# Fitting an antibody to a greasy, charged helix

How do you grip a helix whose greasy side chains sit among charged ones? A binder has to cover the leucines and isoleucines without stranding the acids and bases beside them. That is the problem posed by this site on a PadR family transcriptional regulator from a Mycoplasmatota bacterium. All structures and outcomes here are model predictions, untested by experiment.

The target sequence: MDTQFKKGVVEVCVLNELKKEDTYGYKLVKSLSLVLEIGESTIYTMLRKLTNDGNLEVYEREGTDGPRRKYYSLTGIGNKRLLILIDEWELFSTKVNNLIGGLENE

The starting antibody Fv: VH: QVQLVQSGAEVRKPGASVTVSCKTSGYTITNNSMVWVRQAPGQGLEWMGVIFRSGRLTYFAQKFKGRVTLTRDTSTSTVFMELSSLRSDDTAIYYCARIRKNSESGITPFSLDFWGQGTLVTVSS VL: DIVMTQSPLSLPVTPGEAASISCRSSQSLRQTNYPGYLDWYLQKPGQSPQLLIYLNSNRATGVPHRFSGSGSGTEFTLKISRVEAEDVGVYYCMQSLEDSTFGQGTKVEIK

The predicted pose of the binder on its target:
Amino acid sequence: MDTQFKKGVVEVCVLNELKKEDTYGYKLVKSLSLVLEIGESTIYTMLRKLTNDGNLEVYEREGTDGPRRKYYSLTGIGNKRLLILIDEWELFSTKVNNLIGGLENE
Amino acid sequence: QVQLVQSGAEVRKPGASVTVSCKTSGYTITNNSMVWVRQAPGQGLEWMGVIFRSGRLTYFAQKFKGRVTLTRDTSTSTVFMELSSLRSDDTAIYYCARIRKNSESGITPFSLDFWGQGTLVTVSS
Amino acid sequence: DIVMTQSPLSLPVTPGEAASISCRSSQSLRQTNYPGYLDWYLQKPGQSPQLLIYLNSNRATGVPHRFSGSGSGTEFTLKISRVEAEDVGVYYCMQSLEDSTFGQGTKVEIK
């Protein structure tokens, strides 16, 4: 998939993973980079932006597999943002599918 | 002109369910999310939940999770709120309220720019 | 949940006087682009609430200029520069930073 398509959804994917559980940056970046097939630097940049915007908080604790790490947590604002983005994705993807003939590929 | 017109007053017994409708006009119902707020007699306002623009995503205050269902019928431009397992302390005026559309990116747009007239729901034995 | 605390809860006023209502939040409502995710609503007697001020300081359409909102972080104020008889009712603040919550209300009456 073209990299420019992927960048439009990185934010919702980051927020959604952190809704499931708090996690540290390396683990999150590796998992999302693999699934989305997008550069790790793009995901780190998004984590920094979301933290600076108040959508995420950072705290330290001992990781499950090793040393003390910086964990990310979804804030209440971040959860609101996530819900809005999921809903906007639903609306946008439905419109795009209608325009290009839907998902009725056959 | 934007209007939100709600269904009429309801009386129910404890344990029953009630549905309140909110018919919209003056805008396209899919352009805005809709919030439900209630007001017990002599009390303040209590935010209950939201149905988002798609009509498929909902979110509820913790107090109401599991008892409130929000749905929408685009063909009639109507939003429905169902409250189940009614108790006497559910006696209140229930309002639908439209979330103001905000053009600015990154903002959580939950300001309530238009309100329905309210629907009194009375729960008594 | 963010607790919103209004003061005073009752505010008797004489027409022509200024009035001020405060709203305090249990945590900061500030975000990068805005000093507070806070709205003000007026519920006139027998009516539905109506939006007065959104995002701390923006007047909603049709709201007279005698209403102004200010503040940031955890402290917010609604001011009415010259109270008119039509301004009676209950004023509510609401935060929309997280799950929205209302203050208890401030009843403004003519004394």

Numbering runs sequentially along each chain, rather than following an antibody scheme. Antibody residues are marked heavy or light, and all others belong to the target. Each candidate is built on the current lead and compared with it.

## 1. What happens to binding with light Thr32Gly?

It is predicted to improve, and this candidate becomes the current lead. In CDR-L1, light Thr32 hydrogen-bonds to the backbone of Asn52, whereas glycine makes no lasting contact. Losing a bond doesn't explain a gain, though glycine's flexibility may let the loop settle more comfortably.

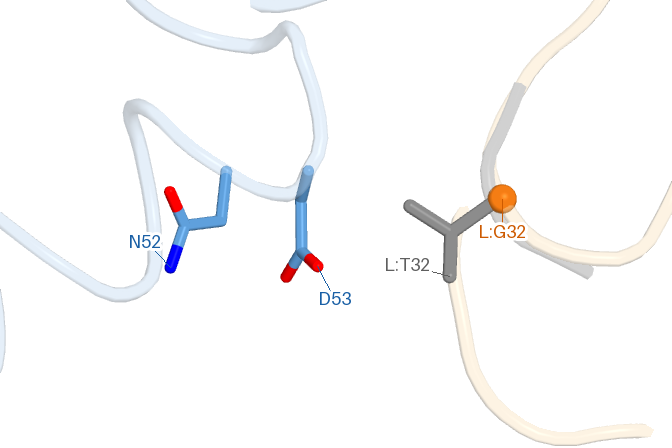
Light Thr32Gly near Asn52 and Asp53, with the old side chain gray, the new one orange and target residues blue. Dashes in these pictures mark polar contacts in a single prediction; some don't hold up in repeat predictions, and the text doesn't count them.

## 2. How does affinity respond to heavy Phe52Ile, Tyr59His and Ile107Val with light Glu98Gln?

Predicted affinity falls sharply. Heavy Ile52 keeps the phenylalanine's contact with Leu83 but loses Asp87, and heavy Val107 gives up a faint touch on Arg81. Heavy His59 gains a hydrogen bond to Lys19, and light Gln98 one to the backbone of Ile77.

The antibody also shifts. Heavy Arg53 and Ser54 lose their hydrogen bonds to Asp87, and although the arginine now forms a salt bridge there, the trade looks poor. No single mutation can be blamed.

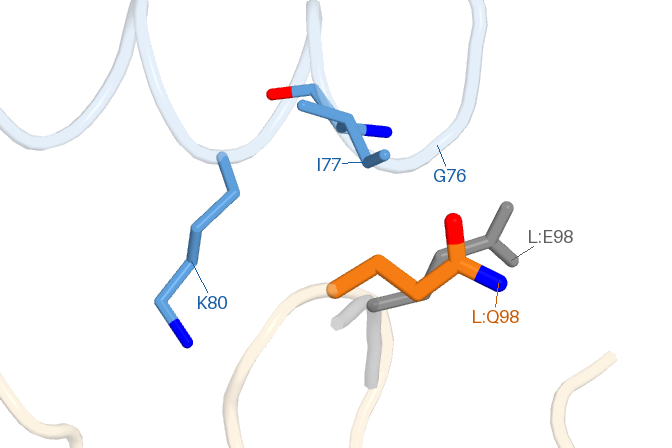
Light Glu98Gln with Gly76, Ile77 and Lys80.

## 3. Is light Gln31Met likely to hurt the interaction?

Yes, the model suggests it does. The CDR-L1 glutamine hydrogen-bonds to the backbone of Asp53. Methionine rests against Ile77 but cannot replace that bond, and the backbone of heavy Thr108 also lets go of Lys80. A polar tip seems more useful here than a greasy one.

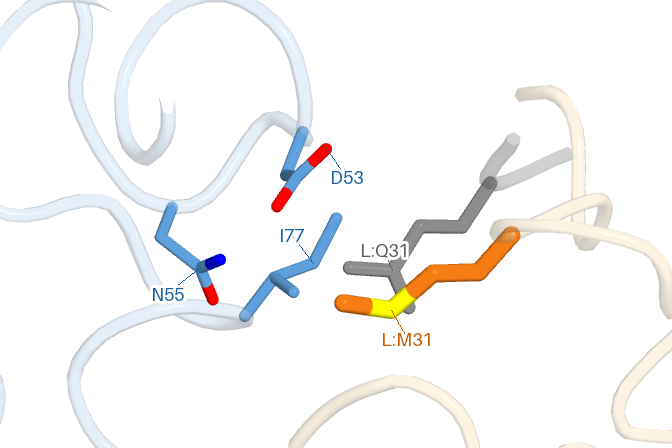
Light Gln31Met with Asp53, Asn55 and Ile77.

## 4. Do heavy Thr30Ala, Arg53Pro, Arg56Thr and Ser103Asp together gain or lose affinity?

They are expected to lose it. Heavy positions 30 and 103 make no stable contact either way, which points toward CDR-H2. There, proline lacks the backbone NH that heavy Arg53 can offer Asp87, and it only grazes Leu91. Heavy Thr56 cannot maintain the salt bridge to Glu90. Either loss could contribute.

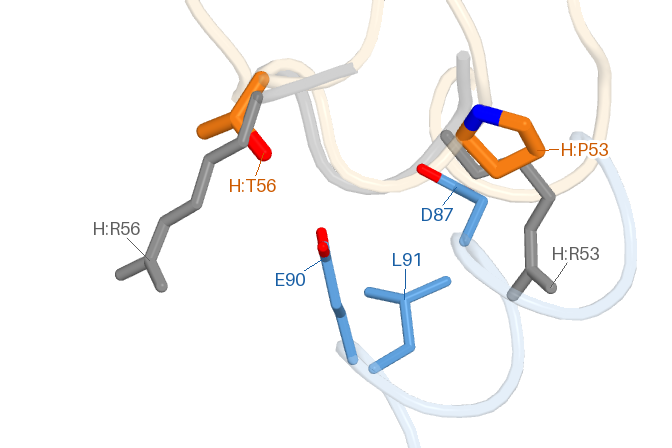
Heavy Arg53Pro and Arg56Thr with Asp87, Glu90 and Leu91.

## 5. Is heavy Phe110Tyr a help, a hindrance or neither?

A hindrance, by prediction. This CDR-H3 ring lies against Lys80, and tyrosine keeps that contact while adding Ile84. The contacts don't account for the decline. Perhaps the hydroxyl sheds water without finding a partner.

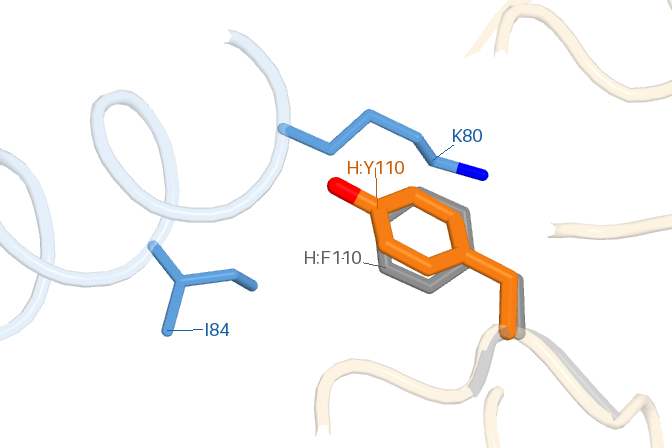
Heavy Phe110Tyr with Lys80 and Ile84.

## 6. What does heavy Thr108Ser do to binding?

Very little: modelled binding is roughly unchanged, and the current lead stays. Serine preserves this CDR-H3 residue's backbone hydrogen bond to Lys80 but loses contact with Ile84. Threonine's methyl group apparently adds little.

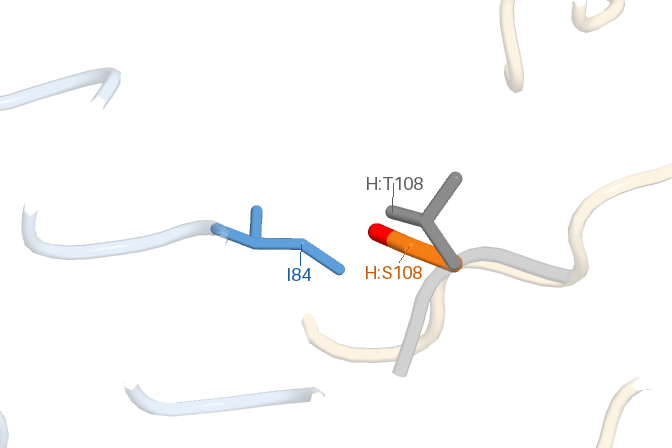
Heavy Thr108Ser beside Ile84.

## 7. How does affinity change with heavy Phe52Leu, Ser54Asn and Leu57Asp plus light Ser96Gly?

Predicted affinity drops steeply, and the model cannot place the antibody reliably, so the new contacts are unknown. In the current lead, heavy Phe52 and Leu57 cover Leu83, heavy Ser54 bonds to Asp87, and the backbone of light Ser96 holds Lys80. Putting aspartate against a greasy patch is a plausible problem, but this candidate doesn't isolate it.

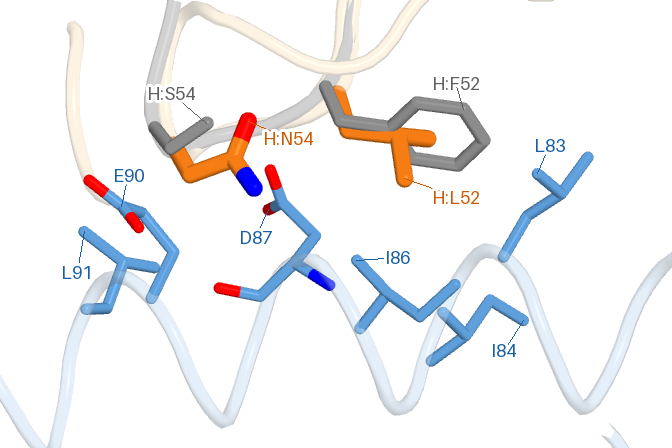
Heavy Ser54Asn and Phe52Leu laid onto the current lead's pose, near Leu83, Asp87 and Leu91.

## 8. Would heavy Leu57Ala harm the interaction?

Yes, and the predicted damage is large. This CDR-H2 leucine nestles against Leu83 and Ile86, while alanine reaches neither and merely brushes Asp87. With nothing else mutated, this is good evidence that the patch needs a sizeable nonpolar side chain.

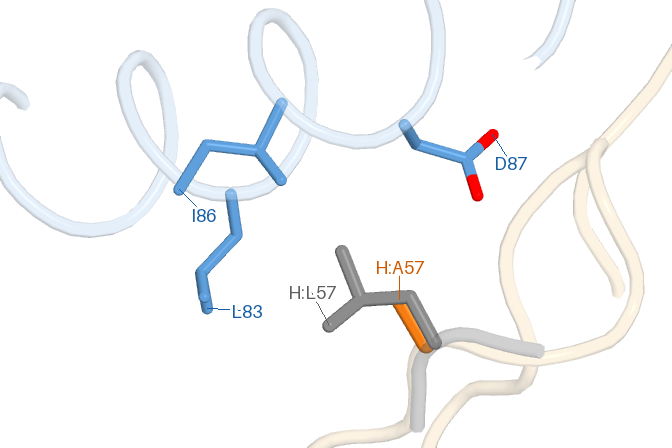
Heavy Leu57Ala with Leu83, Ile86 and Asp87.

## 9. Is affinity gained or lost with heavy Arg53Phe, Ser54Asn, Arg56Lys and Tyr59Val?

The model expects a severe loss and offers no trustworthy arrangement of the complex. The original residues engage Leu83, Asp87, Glu90 and Leu91, so much of CDR-H2's grip is altered at once. Heavy Ser54Asn also appears in candidate 7, but its own effect is unknown.

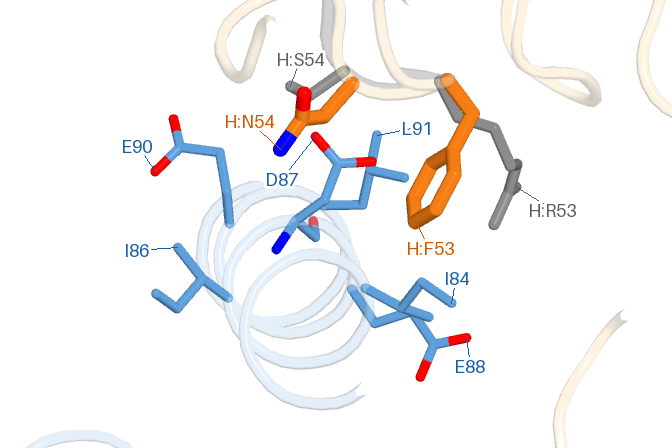
Heavy Ser54Asn and Arg53Phe laid onto the current lead's pose, near Asp87, Glu88, Glu90 and Leu91.

## 10. What is the verdict on heavy Arg56Pro?

A major hindrance to predicted binding. The arginine's packing and salt bridge with Glu90 vanish, and heavy Arg53 loses its backbone bond to Asp87. That second loss suggests proline's rigid ring distorts the loop as well as removing a charge.

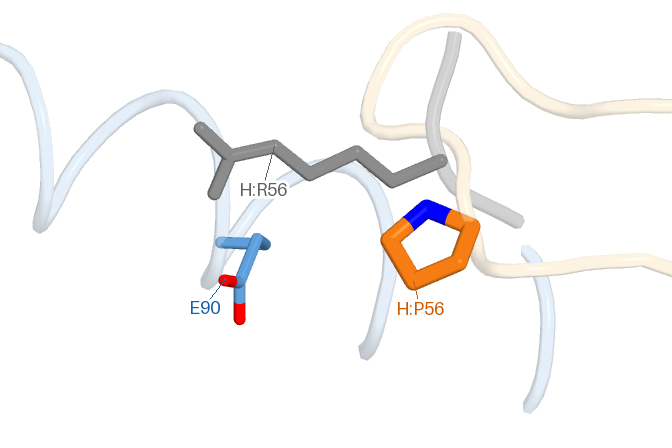
Heavy Arg56Pro beside Glu90.

## 11. What happens if we go with heavy Tyr59Phe?

Computed binding gets weaker. Both rings sit on Leu83, although heavy Arg56 stops packing against Glu90. The missing hydroxyl has no evident target partner, so the contacts leave the cause unclear.

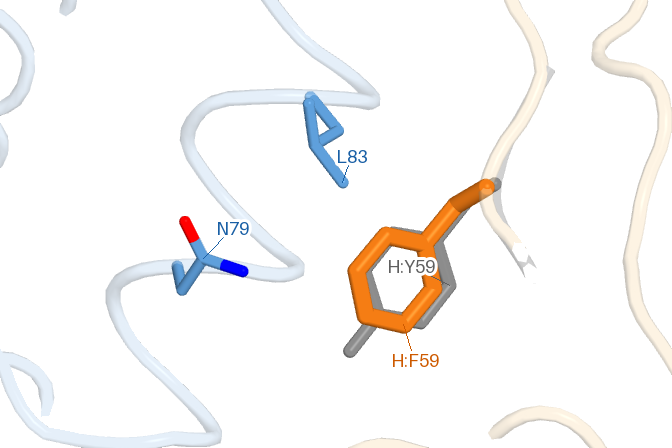
Heavy Tyr59Phe with Asn79 and Leu83.

## 12. Which way does heavy Ser54Arg move affinity?

Predicted affinity falls. Arginine keeps the backbone bond to Asp87 and the packing on Glu90 and Leu91, but swaps serine's side-chain bond to Asp87 for a salt bridge with Glu90. Heavy Arg56 already pairs with that acid and now loses its packing there, so the arginines may be competing.

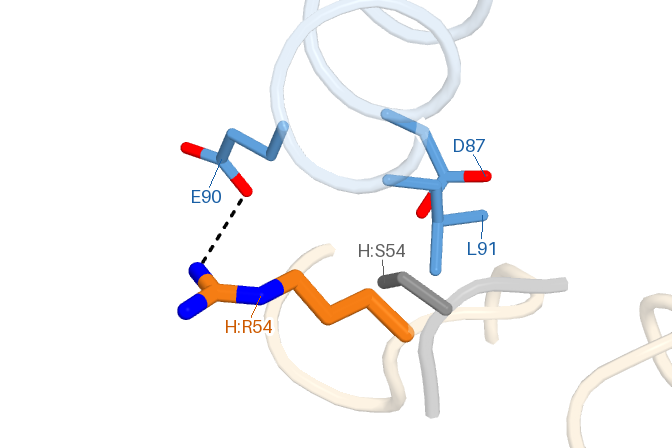
Heavy Ser54Arg with Asp87, Glu90 and Leu91.

## 13. Is heavy Thr108Asp likely to hurt?

No, it is predicted to help, and it joins light Gly32 in the current lead. Aspartate retains the backbone bond to Lys80 and the contact with Ile84, and adds a salt bridge to Arg81. Since serine makes little difference here, the complementary charge is the likely benefit.

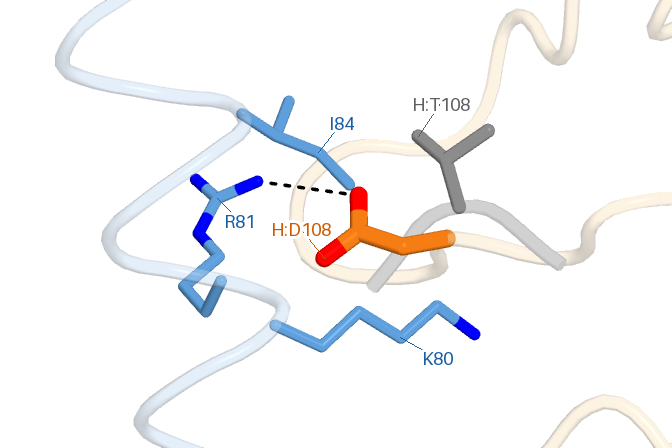
Heavy Thr108Asp with Lys80, Arg81 and Ile84.

## 14. Do heavy Ser54Tyr and Gly106Glu with light Tyr37Leu and Asp99Phe gain or lose affinity?

They are expected to gain it, and all are carried forward. Heavy Tyr54 gives up serine's side-chain bond to Asp87 but keeps the backbone bond, and reaches along the helix to hydrogen-bond with Thr94. In CDR-L3, light Phe99 covers Asn79, Lys80 and Leu83, where aspartate had no steady partner.

Heavy Glu106 adds a salt bridge to Lys49, despite lying near the like-charged Asp53, while light Leu37 drops a marginal contact with Lys80. New backbone bonds also link heavy Gly55 to Asp87 and heavy Ser105 to Arg81. Broader coverage plausibly helps, but the credit cannot be divided.

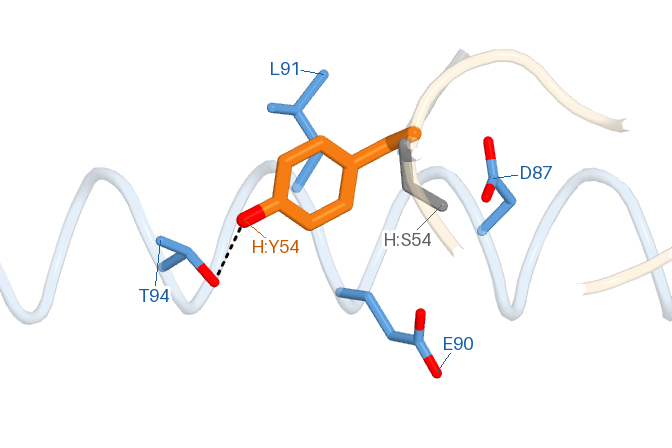
Heavy Ser54Tyr with Asp87, Glu90, Leu91 and Thr94.

## What this target wants

The best design is candidate 14, predicted with a confident interface to bind far better than the start. It carries heavy Ser54Tyr, Gly106Glu and Thr108Asp, and light Thr32Gly, Tyr37Leu and Asp99Phe.

Its sequence: VH: QVQLVQSGAEVRKPGASVTVSCKTSGYTITNNSMVWVRQAPGQGLEWMGVIFRYGRLTYFAQKFKGRVTLTRDTSTSTVFMELSSLRSDDTAIYYCARIRKNSESEIDPFSLDFWGQGTLVTVSS VL: DIVMTQSPLSLPVTPGEAASISCRSSQSLRQGNYPGLLDWYLQKPGQSPQLLIYLNSNRATGVPHRFSGSGSGTEFTLKISRVEAEDVGVYYCMQSLEFSTFGQGTKVEIK

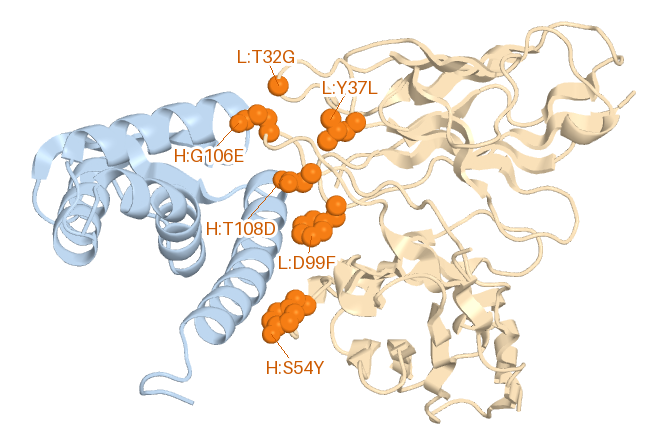
The final complex, with the target pale blue, the antibody pale orange and side chains that differ from the start as orange spheres.

The predictions favor covering Leu83 and Ile86 with nonpolar bulk, most clearly heavy Leu57, alongside the rings of heavy Phe52 and Tyr59. They favor a CDR-H2 whose backbone at positions 53 to 55 bonds to Asp87, an acid at heavy 108 facing Arg81, and phenylalanine at heavy 110 over Lys80 and Ile84. In the light chain, they prefer glutamine at 31, glycine at 32, and CDR-L3 backbone bonds to Lys80. Heavy Tyr54, heavy Glu106, light Leu37 and light Phe99 are supported only as a set.

They argue against shrinking heavy Leu57, putting proline in CDR-H2, crowding another arginine onto Glu90, and assuming that tyrosine and phenylalanine are interchangeable.